# Side-chain replacements in a nanobody against a DUF4129 domain-containing protein

The starting design is a nanobody that meets its target, a DUF4129 domain-containing protein from a Chloroflexota bacterium, with all three binding loops (CDRs) and some framework. Every structure and outcome here is a computed prediction, not a laboratory measurement.

Target: MAASPIGSFPSQVGAAQLVWLIRAAAEGEISPQDFVKSFRDVHEVNEAAGRIRYDSREQARLVWDVLWELEYYSPDPSKEENPEDWNSLETVMKTVKRSAAKLAELQK

Starting binder: QVQLVESGGGLVQAGGSLRLSCAASGSISSSHRMGWYRQAPGKQRELVAAIRSDGAIRYADSVKGRFTLSRDNAKNTVYLQMNSLKPEDTAVYYCNVDDQESYWGQGTQVTVSS

Numbering is sequential along each chain, without an antibody scheme. CDR1 and CDR2 cover a target helix bearing Trp64 and Trp68 amid the charged Arg61, Asp65 and Glu71. CDR3 follows the target from Arg51 to Arg57, while the framework reaches target Tyr72 and Asp85. Each trial alters the baseline, the best design so far.

## Trial 1: aspartate in place of Ser53

Ser53 in CDR2 hydrogen-bonds to target Arg61. What does a negative charge do here?

Prediction: The variant is a better predicted binder and becomes the baseline. Asp53 forms a salt bridge with Arg61, the likely source of the gain, and binder Leu47 also meets target Glu71.

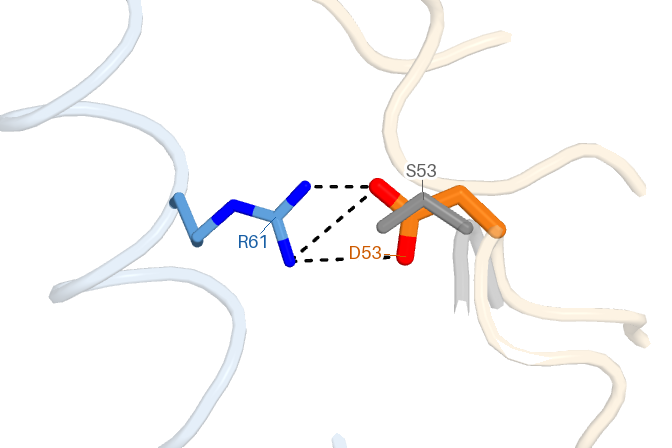
Aspartate (orange) in place of Ser53 (gray), with target Arg61 (blue). Throughout, dashed lines are the polar contacts of just the one model drawn; the text goes by what most predictions agree on, which may be fewer bonds.

## Trial 2: serine in place of Arg58

Arg58 in CDR2 lies against target Trp68 and Tyr72 and pairs with target Glu69. How does a small polar residue compare?

Prediction: Serine is predicted to destabilize the complex greatly and is dropped. No reliable pose emerges, plausibly because serine lacks both arginine's reach and its charge.

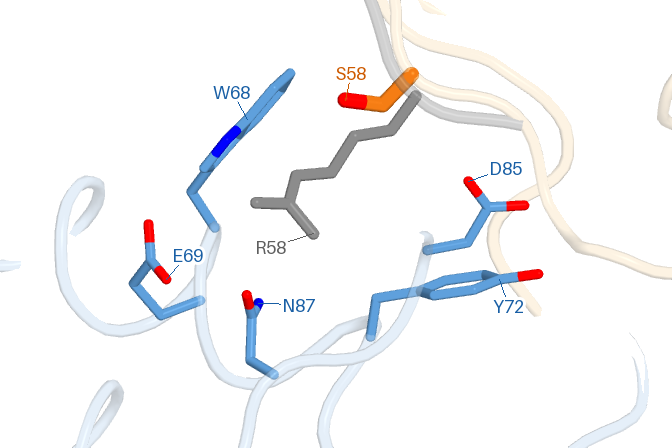
Serine in place of Arg58, overlaid on the baseline pose near target Trp68, Glu69 and Tyr72.

## Trial 3: asparagine in place of Arg52

Arg52 in CDR2 rests on target Trp68. Can a shorter, neutral amide serve?

Prediction: This is a far poorer predicted binder with an uncertain pose, so Arg52 stays. Asparagine probably cannot cover the ring as a long, cationic side chain does.

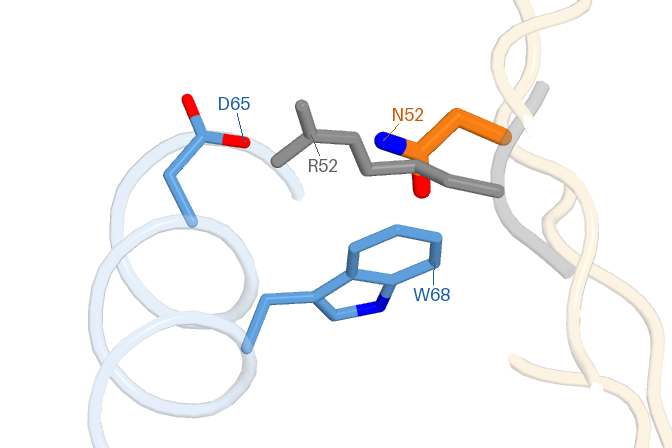
Asparagine in place of Arg52, with target Asp65 and Trp68.

## Trial 4: threonine in place of Ser30, glutamine in place of Arg58

Ser30 in CDR1 hydrogen-bonds to target Arg57, and binder Arg58 spans target Trp68, Glu69 and Tyr72. What follows when one gains a methyl group and the other loses its charge?

Prediction: The pair is predicted to destabilize the complex severely, leaving no trustworthy pose, and is discarded. Losing Arg58 is the likelier cause given trial 2, though the replacements are not separated.

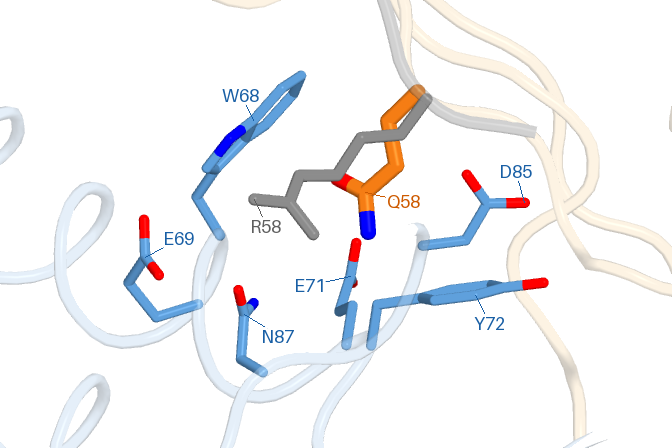
Glutamine in place of Arg58, overlaid on the baseline pose near target Trp68, Glu69 and Tyr72.

## Trial 5: aspartate in place of Arg33

Arg33 in CDR1 touches target Trp64 and Trp68 and forms a salt bridge with target Glu71. What does reversing its charge do?

Prediction: A much poorer predicted binder results, with no dependable placement, and the baseline stands. Aspartate would cover less of the rings and may repel Glu71.

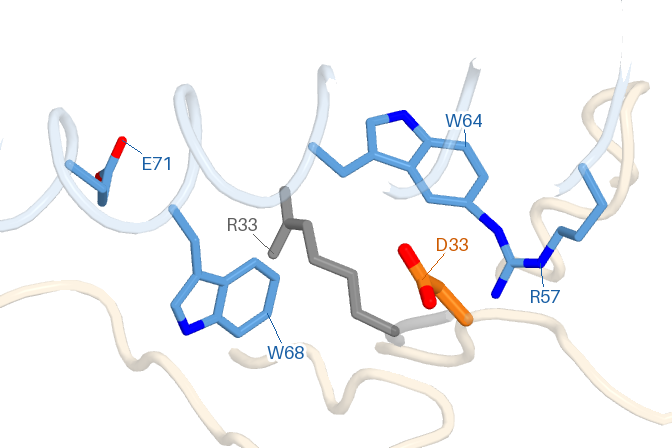
Aspartate in place of Arg33, with target Trp64, Trp68 and Glu71.

## Trial 6: leucine in place of Arg33

Arg33 has both aromatic and acidic partners. How does a purely hydrophobic residue fare among them?

Prediction: Leucine is also predicted to destabilize the complex greatly and is not kept. The pose is unresolved, but hydrophobicity alone appears insufficient.

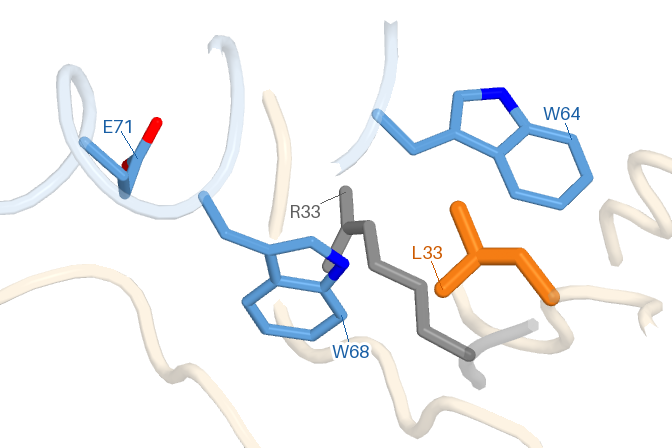
Leucine in place of Arg33, with target Trp64, Trp68 and Glu71.

## Trial 7: tyrosines in place of Arg33 and Ile57

Binder Arg33 lies against the target's Trp64 and Trp68, while Ile57 in CDR2 only grazes Trp68. Do aromatic rings suit these positions?

Prediction: The variant is a far poorer predicted binder, cannot be placed reliably, and is dropped. Tyr57 may contribute, but every replacement of Arg33 removes the positive partner of target Glu71, a plausible shared cause.

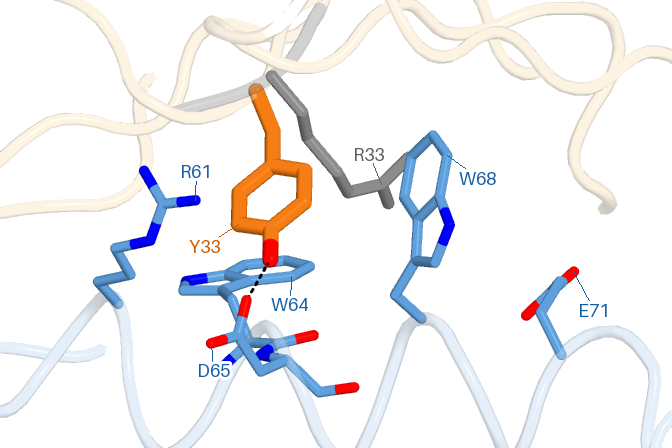
Tyrosine in place of Arg33, with target Trp64, Trp68 and Glu71.

## Trial 8: valine in place of Ile51, aspartate in place of Tyr103

Ile51 in CDR2 hardly reaches target Trp68, and Tyr103 in CDR3 leans on target Arg51. What comes of trimming one and making the other acidic?

Prediction: Together they are predicted to destabilize the complex sharply, and neither is kept. Without a credible pose, lost packing on Arg51 cannot be distinguished from weakened support beneath CDR2.

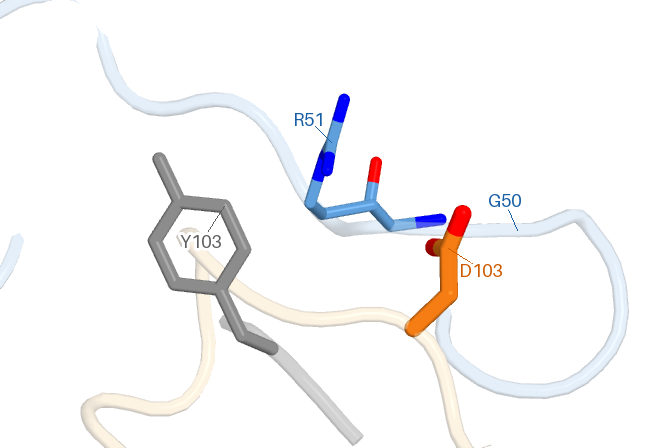
Aspartate in place of Tyr103, overlaid on the baseline pose near target Gly50 and Arg51.

## Trial 9: phenylalanine in place of Glu101

Glu101 in CDR3 forms salt bridges with target Arg51 and Arg53. How does an uncharged ring compare?

Prediction: Predicted binding is about the same, and Glu101 stays. Phenylalanine lies against both arginines, perhaps offsetting the lost charge pairing.

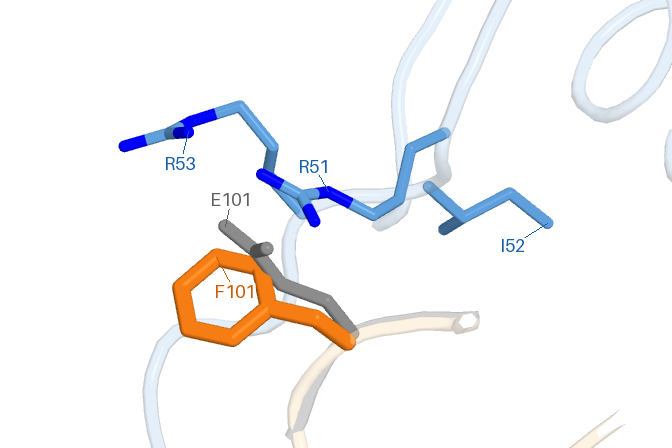
Phenylalanine in place of Glu101, with target Arg51 and Arg53.

## Trial 10: tryptophan in place of Arg58

Binder Arg58 covers target Trp68 and Tyr72 while pairing with target Glu69. Can a large aromatic residue take over?

Prediction: Tryptophan gives a poorer predicted binder with a doubtful pose and is set aside. The loss is smaller than with serine, so bulk may recover part of arginine's role.

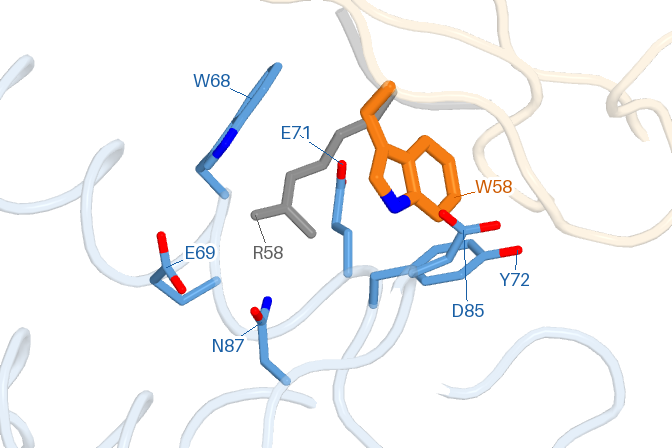
Tryptophan in place of Arg58, overlaid on the baseline pose near target Trp68, Glu69 and Tyr72.

## Trial 11: aspartate in place of Tyr59, tyrosine in place of Asp98

The backbone of Tyr59 in CDR2 hydrogen-bonds to target Tyr72, and Asp98 in CDR3 touches target Trp64. What happens when they trade side chains?

Prediction: Predicted stability hardly moves, and the baseline stands. Both contacts persist, as a backbone bond readily can. Binder Ser102 gains a hydrogen bond to target Glu47, possibly balanced by binder Glu101 releasing target Arg51.

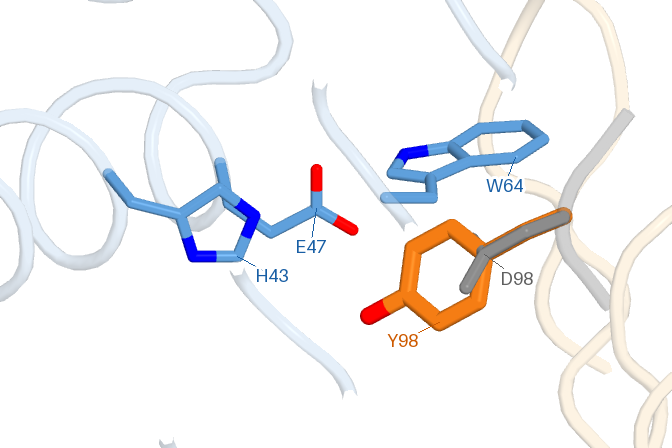
Tyrosine in place of Asp98, with target His43, Glu47 and Trp64.

## Trial 12: alanine in place of Ser29, asparagine in place of Asp98

Ser29 in CDR1 has no lasting target contact, while binder Asp98 adjoins target Trp64. What does removing a hydroxyl and a charge do?

Prediction: The pair is predicted to stabilize the complex greatly, and both enter the baseline. Ala29 remains off the target, Asn98 still touches Trp64, and binder Ser102 hydrogen-bonds to target Glu47. Binder Ser30 and Arg58 lose their bonds to target Arg57 and Glu69, respectively.

These contacts do not explain so large a gain. A small neutral amide may suit Trp64, but neither replacement can be credited alone.

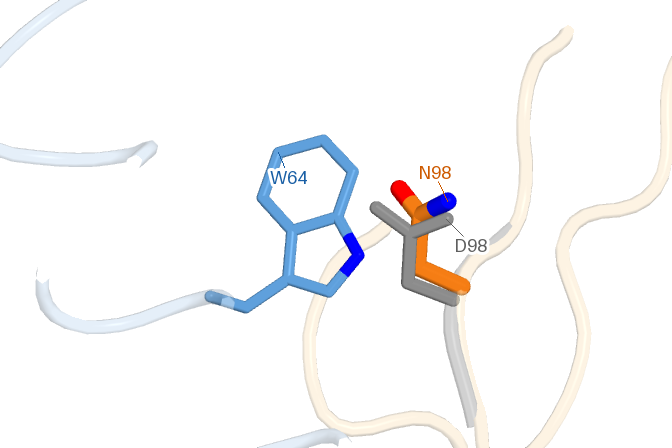
Asparagine in place of Asp98, with target Trp64.

## Trial 13: glycine in place of Ser30

Binder Ser30 now only brushes target Arg57. Does removing its side chain matter?

Prediction: Predicted binding is essentially unchanged, and serine stays. Glycine makes no persistent target contact, suggesting that this side chain contributes little.

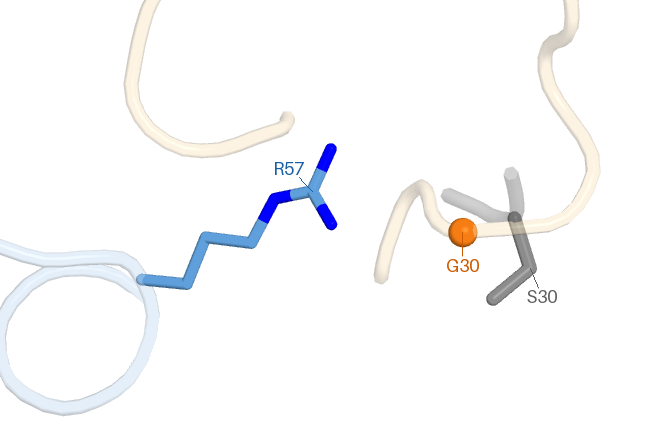
Glycine in place of Ser30, with target Arg57.

## Trial 14: asparagine in place of Ser30

What does a longer polar residue do at this same glancing contact with target Arg57?

Prediction: The variant is a comparable predicted binder and is not adopted. The binder's Asn30 backbone and His32 form hydrogen bonds with Arg57, but His32 leaves target Trp64, perhaps an even exchange.

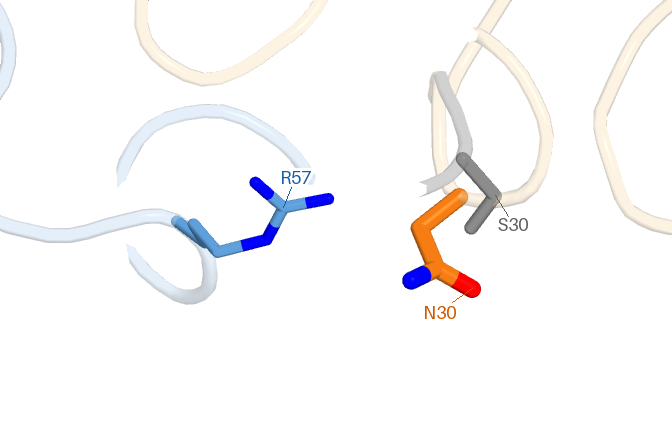
Asparagine in place of Ser30, with target Arg57.

## Trial 15: tyrosines in place of His32 and Gln100

His32 in CDR1 contacts target Arg61 and Trp64. Gln100 in CDR3 hydrogen-bonds to the backbone of target Tyr54 and touches target Ser56 and Arg57. How do bulkier side chains fare?

Prediction: The pair is predicted to destabilize the complex and is dropped. Tyr32 meets target Arg57, Ala60 and Arg61, while Tyr100 reaches target Arg53 but loses Tyr54. That lost hydrogen bond may be the cost, though either replacement could be responsible.

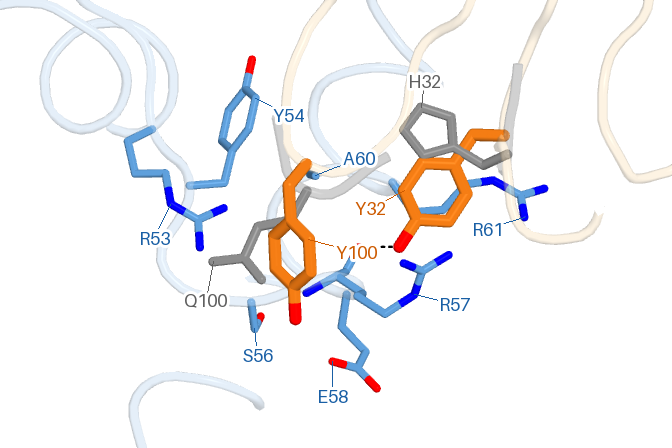
Tyrosines in place of His32 and Gln100, with target Arg53, Tyr54, Arg57 and Arg61.

## Trial 16: proline in place of His32

Binder His32 again sits against target Arg61 and Trp64. What does a compact ring that restricts the backbone do?

Prediction: Proline makes a better predicted binder and joins the baseline. It nestles against target Arg57, Ala60 and Arg61, although binder Tyr37 loses its hydrogen bond to target Glu71. Tyr32 reaches the same patch, so proline's advantage may lie in its size or in stiffening CDR1.

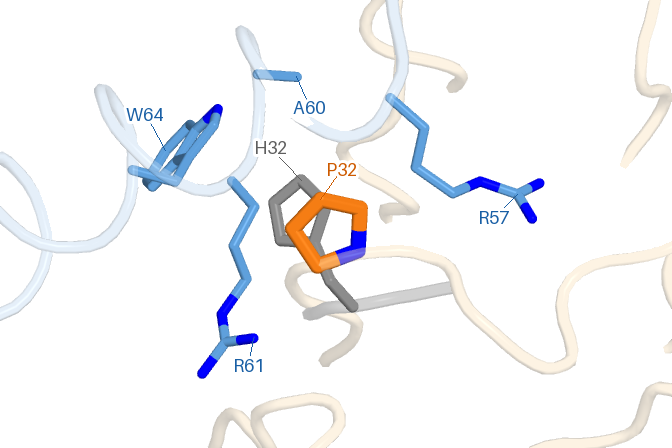
Proline in place of His32, with target Arg57, Ala60, Arg61 and Trp64.

## Trial 17: threonine in place of Ser102

Ser102 in CDR3 hydrogen-bonds to target Glu47. Does an added methyl group change anything?

Prediction: Predicted stability stays about level, so serine remains. Threonine keeps the bond and adds contact with Glu47, apparently to little effect.

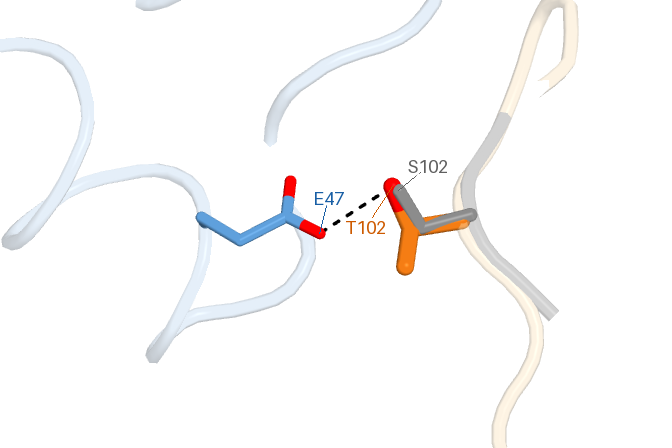
Threonine in place of Ser102, with target Glu47.

## The resulting design

The best design comes from trial 16 and carries Ala29, Pro32, Asp53 and Asn98. It is a far better predicted binder than the start, with moderate confidence in its modelled interface.

Final binder: QVQLVESGGGLVQAGGSLRLSCAASGSIASSPRMGWYRQAPGKQRELVAAIRDDGAIRYADSVKGRFTLSRDNAKNTVYLQMNSLKPEDTAVYYCNVNDQESYWGQGTQVTVSS

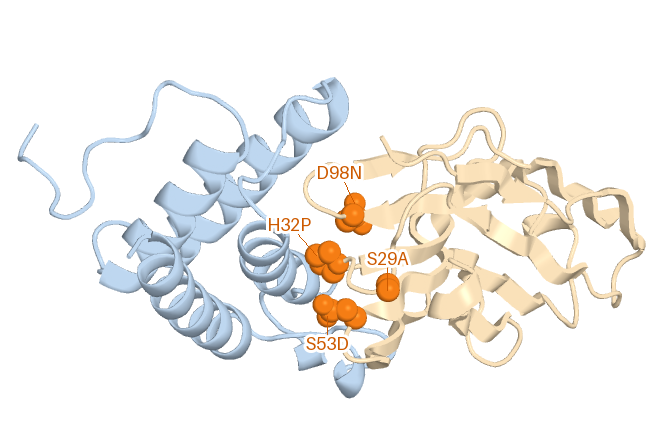
The final complex, with the target pale blue, the binder pale orange and the changed side chains as orange spheres.

## What this target wants

The predictions favor arginines at binder positions 33, 52 and 58, where long, positive side chains gather around target Trp68 and pair with target Asp65 or Glu71. They also favor an acid at binder position 53 facing target Arg61, proline at 32, and alanine at 29 together with asparagine at 98.

Binder position 30 tolerates glycine or asparagine, 101 takes an acid or an aromatic ring, and 102 accepts serine or threonine. On less certain evidence from paired replacements, the predictions favor keeping binder Gln100, Ile51 and Tyr103. Above all, they argue against giving up the central arginines, whether for polar, acidic, aliphatic or aromatic side chains.